# Nanobody edits against a non-heme iron oxygenase ferredoxin subunit

The target is a non-heme iron oxygenase ferredoxin subunit: MPTRLKATTVDRLPPGRGMEVKHKGLNIALFNVEGEFYAVSGVCPHSKGPLAQGRLRGRVVTCPWHGAQFDVSNGRCLRRPATDDLSVYPVYVVENIIYIETQTNSQEEAQWHT

The starting nanobody, numbered sequentially along its chain: EVQLVESGGGLVQAGGSLRLFCAASGFTVSDYDMAWLRQAPGKRREWVALINTDGYAYYAKSVKDRFTISRDNAKNTVSLQMNSLKPEDTAIYFCAKLTDPNYDGIDSWGQGTQVTVSS

Modelled complex:
């Protein structure tokens, strides 16, 4: 079963902003794009820049460090340097609560070793 | 000291327009993301619009294309133009100064101005 993380509430994330969500080693950036919520990898794969603090224009976030750009709806890298696409996490809104479904529940258990 | 004073609210017929103003003192509005929120009786406070430090504006889905947030740096004010008003827009409207994104994002807000839209 996918792990469902309670990330925040709708009233705590204004349109046009992102926030960082950390959970058990995952760093996730959650964005409010005019009432649609998207969750992606929280750090730029090349620069490690904090994507949650990036400038959001429509669905496109710009990393604040080196200007890499990503479509937050699908994680696709839109602007160099040559960086892999972001991981994308399904988002569910139930009443006022925003949940993020992590894709790593089965992969986390498969990779789990102490 | 930081102060935010909202004004411009009132009673308006559905389909009408109002312009709200937020006068800021104790800080420069262009240095911060600024927002409008609203709260109807018995409902949660909700985001309406945000203008960031670069001047880009963002809107809640329910008000997109009807409301416009803007900033007047010379007067140190933020305004909200509300067109095509609906009864569901009835609420107390608050102006807010936002802060660091690592908490709920509101540093200060005013006491609000009432908007009532009659059918």
């Amino acid at each position: 079963m996918p792990t469902r993380l309670k990330a925040t509430t709708v009233d705590r994330l204004p349109p046009g902003r992102g926030m960082e969500v950390k959970h058990k080693g995952l760093n996730i950036a959650l964005f409010n794009v005019e009432g649609e919520f998207y969750a992606v990898s929280g750090v730029c794969p090349h620069s490690k820049g904090p994507l949650a603090q990036g400038r959001l224009r429509g669905r496109v976030v710009t990393c604040p460090w080196h200007g890499a750009q990503f479509d937050v709806s699908n994680g696709r890298c839109l602007r160099r340097p040559a960086t892999d696409d972001l991981s994308v996490y399904p988002v569910y809104v139930v009443e006022n609560i925003i949940y993020i479904e992590t894709q790593t529940n089965s992969q986390e258990e498969a990779q789990w070793h102490t | 000291e930081v102060q935010l004073v909202e004004s411009g609210g009132g009673l308006v017929q559905a389909g009408g327009s109002l312009r709200l103003f937020c006068a800021a003192s104790g800080f420069t509005v262009s240095d911060y993301d600024m927002a409008w929120l609203r709260q109807a009786p018995g409902k949660r406070r909700e985001w309406v619009a945000l203008i960031n430090t670069d001047g880009y504006a963002y809107y809640a889905k329910s008000v997109k294309d009807r409301f416009t947030i803007s900033r007047d740096n010379a007067k140190n004010t933020v305004s909200l133009q509300m067109n095509s008003l609906k009864p569901e827009d009835t609420a107390i409207y608050f102006c807010a100064k936002l802060t660091d994104p690592n908490y709920d994002g509101i540093d200060s807000w005013g006491q609000g101005t009432q908007v009532t839209v009659s059918s």

All structures and binding outcomes here are computed predictions, and none comes from an experiment.

## The CDR2 and CDR3 loops

What does D54T+Y58V do in the binder's CDR2? Predicted affinity falls sharply, so the starting design remains the baseline. Binder D54 forms a salt bridge with target R55, while binder Y58 lies against target P15, G16 and L56 and hydrogen-bonds to the L56 backbone. The mutant cannot be placed reliably on the target. Losing the charge, the aromatic side chain or both could be responsible.

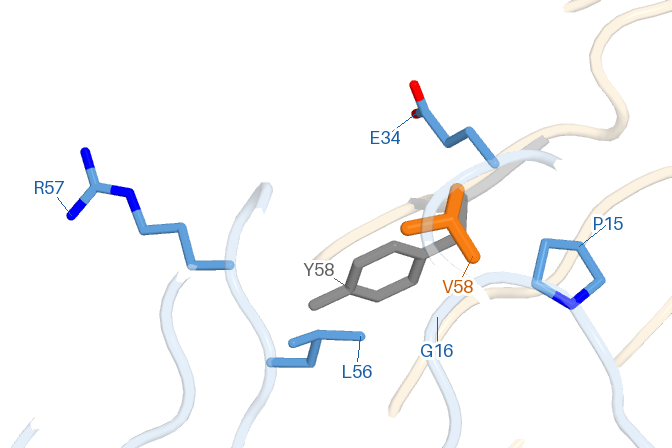
Y58V, overlaid on the earlier pose, with the old side chain gray, the new one orange and target P15, G16, E34, L56 and R57 blue. Throughout, dashed lines are the polar contacts of just the one model drawn; the discussion ignores those that don't recur across predictions.

How does P101G in CDR3 fare? Predicted binding is about the same, and the edit is not kept. The proline only grazes target R17, G18 and Q53, and glycine still grazes R17, so there seems little contact to lose.

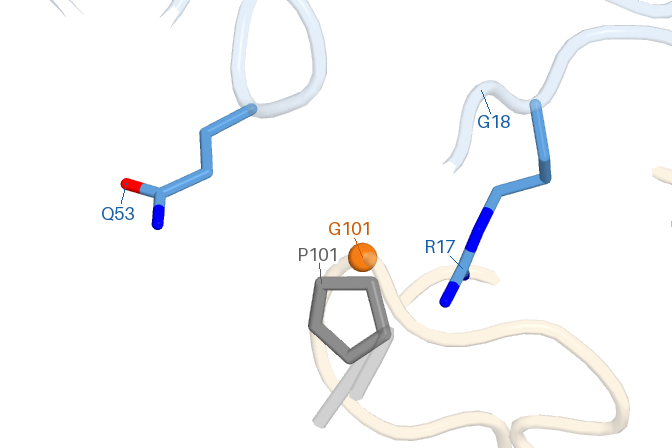
P101G beside target R17, G18 and Q53.

What about T99P in the same loop? This mutant is predicted to bind better and becomes the baseline. Either residue hydrogen-bonds through its backbone to target R17. New hydrogen bonds appear elsewhere, from binder W47 to the target V10 backbone and from binder T53 to target R55. Proline restricts backbone motion and may steady a useful loop shape.

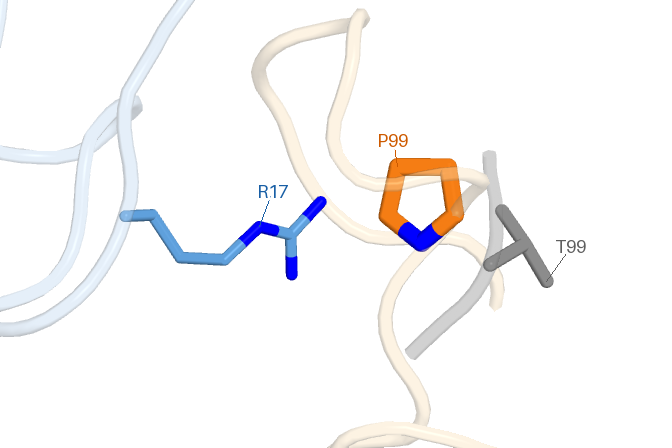
T99P beside target R17.

## Around target R17 and Q53

Does D33E+N102R change the prediction? The pair is computed to be unfavorable. In CDR1, glutamate preserves the aspartate's salt bridge to target R17. Binder N102 rests against target Q53, whereas arginine finds no lasting partner. Binder Y58 gains a hydrogen bond to target R57, but binder T53 loses its bond to target R55. This mutant alone cannot separate the two edits.

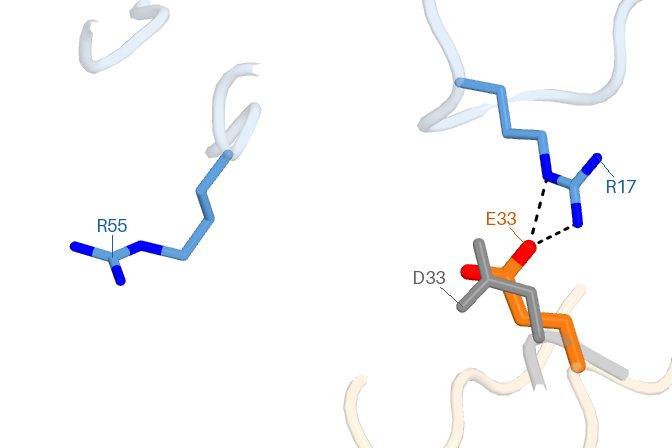
D33E with target R17 and R55.

What happens with N102T? Predicted affinity holds roughly level, and the baseline stays. Threonine, another small polar residue, sits against target Q53 as asparagine does.

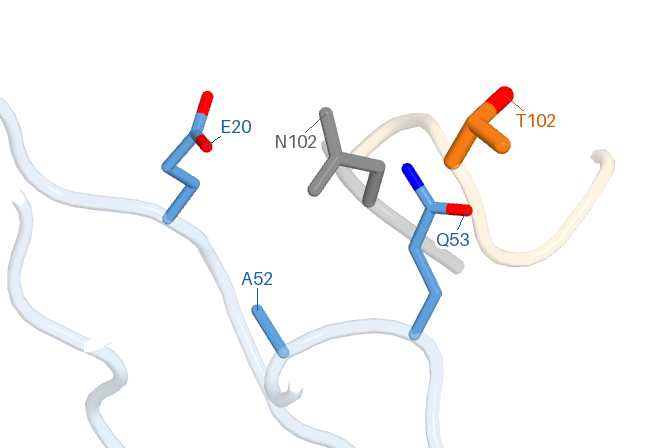
N102T near target E20, A52 and Q53.

How does L50Y+N102R compare? It underperforms badly in silico. In the baseline, binder L50 nestles against target P14 and R17 and binder N102 meets target Q53, but the mutant has no dependable binding mode. Tyrosine may be too bulky for the leucine's space, though N102R could contribute.

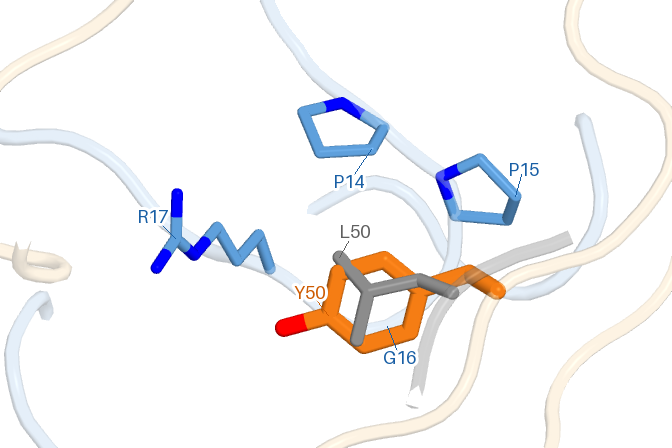
L50Y with target P14, P15, G16 and R17.

What follows from D33Y+Y56T? The mutant is predicted to bind far worse. It removes both the acid that pairs with target R17 and the ring that lies against target R57, and no trustworthy complex emerges. Either loss could matter.

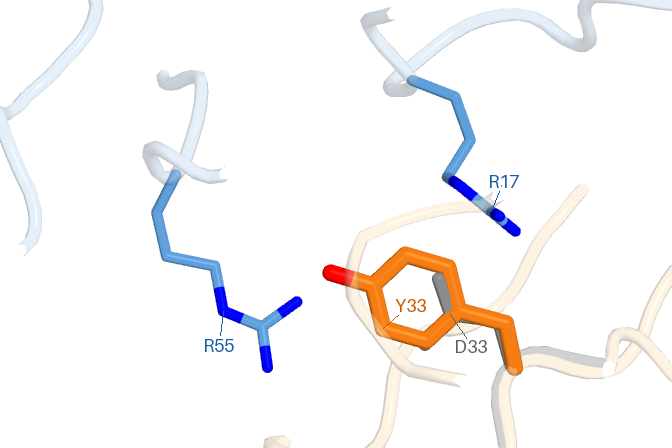
D33Y, overlaid on the earlier pose, with target R17 and R55.

And D33S by itself? Predicted affinity drops steeply. Serine is small and polar but cannot replace the salt bridge to target R17, and the binder's placement becomes uncertain. Since crowding is unlikely, the missing charge is the probable cause.

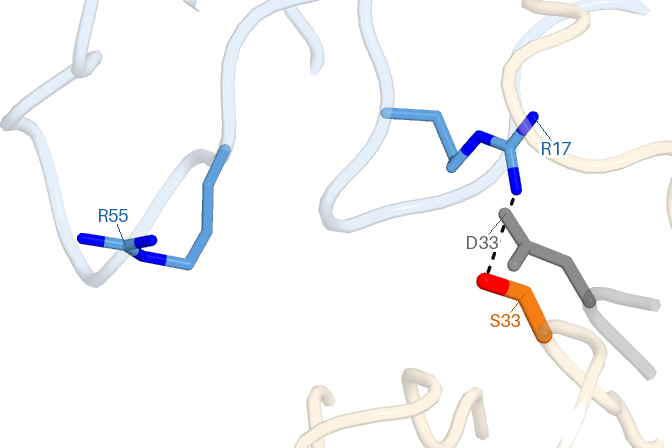
D33S with target R17 and R55.

What does P99Y+P101D do to CDR3? It is expected to hurt greatly. Binder Y99 retains the backbone hydrogen bond to target R17, but binder D101 loses the contact that P101 makes with that arginine in the current baseline. Binder Y103 gains contact with target M19, while binder W47 loses its bond to target V10. These shifts hardly explain so large a fall, though replacing both prolines may alter the loop's shape.

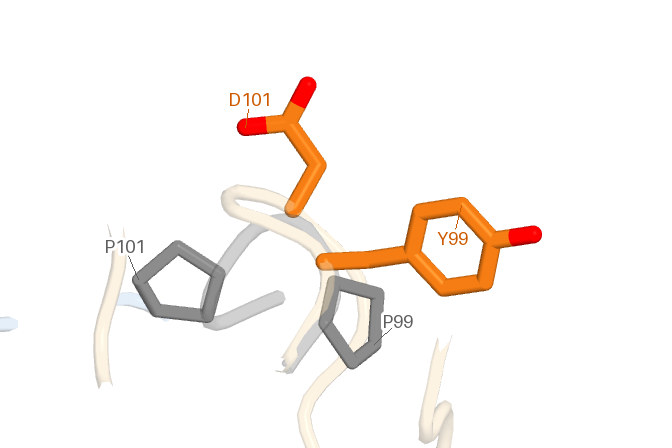
P99Y+P101D, with the old binder overlaid on the new pose and no target residue near enough to draw.

## Target arginines R17, R55 and R57

How does Y56S fare in CDR2? It is computed to be strongly unfavorable. Binder Y56 offers target R57 a broad aromatic surface, a common partner for arginine. Serine keeps a hydroxyl yet yields no reliable complex, suggesting that the ring matters.

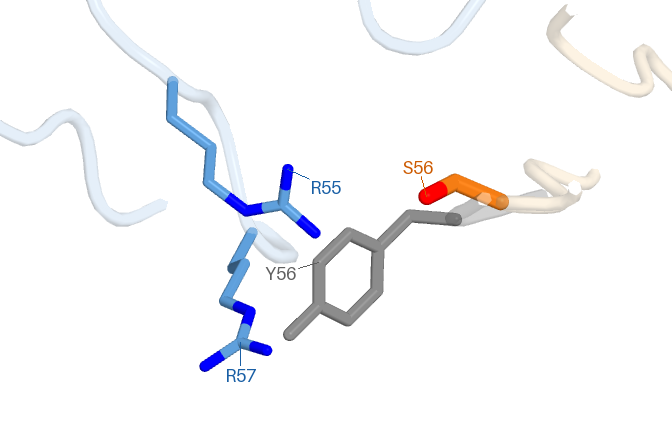
Y56S near target R55 and R57.

What does D33E do alone? It is predicted to bind worse. The salt bridge to target R17 survives, and binder Y58 again gains a hydrogen bond to target R57. However, Y58 no longer packs against target L56, and binder T53 loses its bond to target R55. The longer acid may nudge CDR2 out of position, which could also account for the D33E+N102R result.

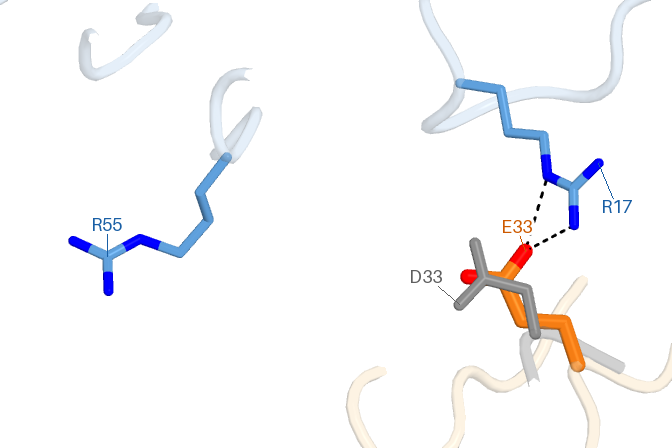
D33E beside target R17 and R55.

Where does N52W+G105H leave predicted affinity? Far below the baseline's. Binder N52 only brushes target R55, and binder G105 shares a backbone hydrogen bond with target R12. The mutant has no well-defined placement, so crowding by either new ring is plausible but unconfirmed.

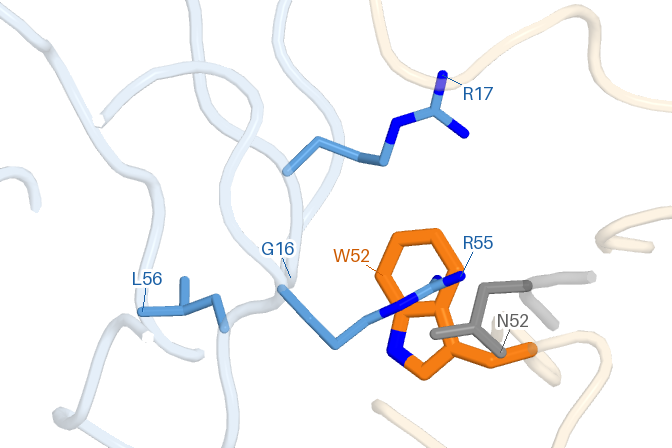
N52W with target G16, R17, R55 and L56.

What is the effect of D33R+P99Y? The pair underperforms by a wide margin in silico. It puts a positive charge where binder D33 pairs with target R17 and replaces the proline whose backbone bonds to that same arginine. Repulsion is a reasonable guess, but there is no convincing complex to inspect, and P99Y may share the blame.

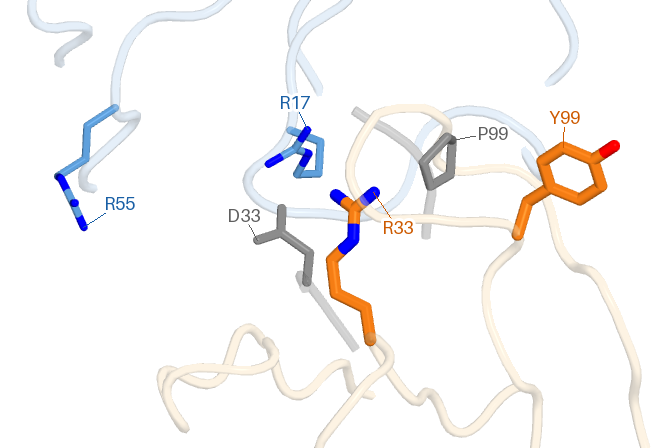
D33R+P99Y with target R17 and R55.

## Along the target from T8 to E20

How does N102V+G105D affect binding? It is expected to hurt. Binder N102's contact with target Q53 and binder G105's backbone bond with target R12 disappear, and neither replacement makes a stable contact. Binder D104 also loses its salt bridge to target R12, suggesting that this part of CDR3 shifts.

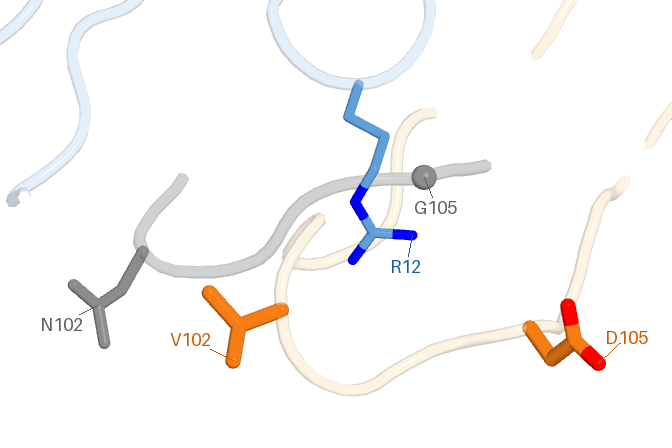
N102V+G105D near target R12, with the old binder overlaid on the new pose.

What about L50W? Predicted affinity falls a long way. Leucine fits against target P14 and R17, whereas tryptophan leaves the binder without a clear position. Together with the mutant containing L50Y, this suggests too little room for an aromatic ring.

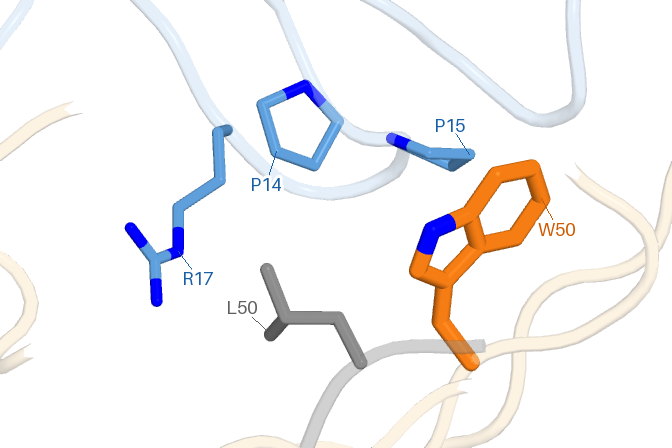
L50W with target P14, P15 and R17.

How does Y56G+D104Y turn out? It is computed to be highly unfavorable. Glycine removes the ring beside target R57. Tyrosine replaces an aspartate that hydrogen-bonds to target T8, touches target M19 and forms a salt bridge with target R12. The mutant's own contacts are uncertain. Given Y56S, losing the ring might suffice, so the cost of D104Y is unknown.

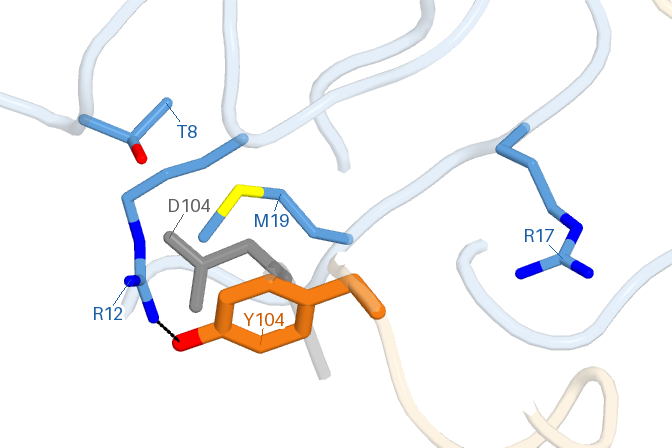
D104Y with target T8, R12, R17 and M19.

What comes of P101G+N102G? It strongly outperforms the baseline in silico, and both edits are kept. Binder P101's packing against target R17 gives way to light contact with target R17, A52 and Q53. Binder position 102 trades its contact with target Q53 for backbone-to-backbone hydrogen bonds with target G18 and E20. Binder D33 and N52 gain packing against target R17 and R55 respectively, while binder K64 loses packing against target E34.

Glycine's flexibility may let the loop lie along the target strand. P101G alone was neutral on an earlier baseline and N102G is never tested alone, so the credit belongs to the pair.

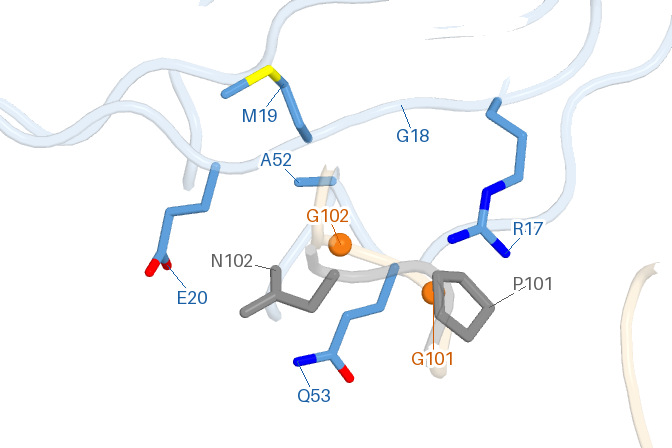
P101G+N102G with target R17, G18, M19, E20, A52 and Q53.

## The whole interface

The best design carries T99P+P101G+N102G and is predicted to bind far better than the start: EVQLVESGGGLVQAGGSLRLFCAASGFTVSDYDMAWLRQAPGKRREWVALINTDGYAYYAKSVKDRFTISRDNAKNTVSLQMNSLKPEDTAIYFCAKLPDGGYDGIDSWGQGTQVTVSS

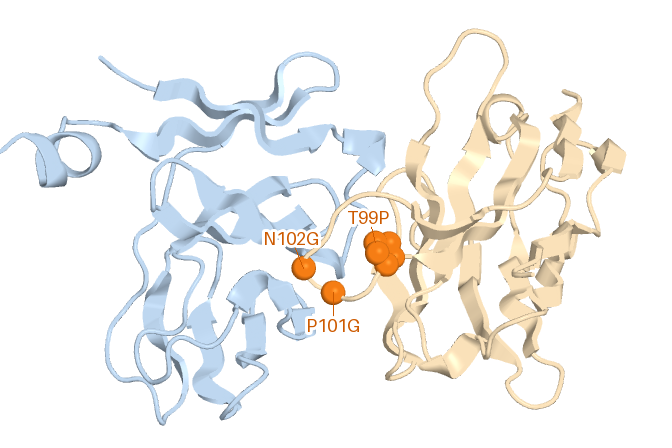
The final complex, with the target pale blue, the binder pale orange and side chains that differ from the start as orange spheres.

The predictions favor acidic and aromatic partners for the target's arginines. Single edits support a short acid at binder position 33 for target R17, an aromatic ring at 56 for target R57, and leucine over a bulky ring at 50, beside target P14. The modelled interface also uses binder D54 against target R55 and R57, binder Y58 against target P15, G16 and L56, and binder D104 and G105 against target R12, though these are edited only in pairs. Binder framework residue W47, never edited, covers target D11 through P15.

In CDR3, the predictions favor proline at 99 and glycines together at 101 and 102, with the backbone bonding to the target strand from R17 to E20. They argue against lengthening or neutralizing binder D33, stripping the ring from Y56 or enlarging L50. More tentatively, they disfavor tyrosine at 99 and adding a side chain at 105.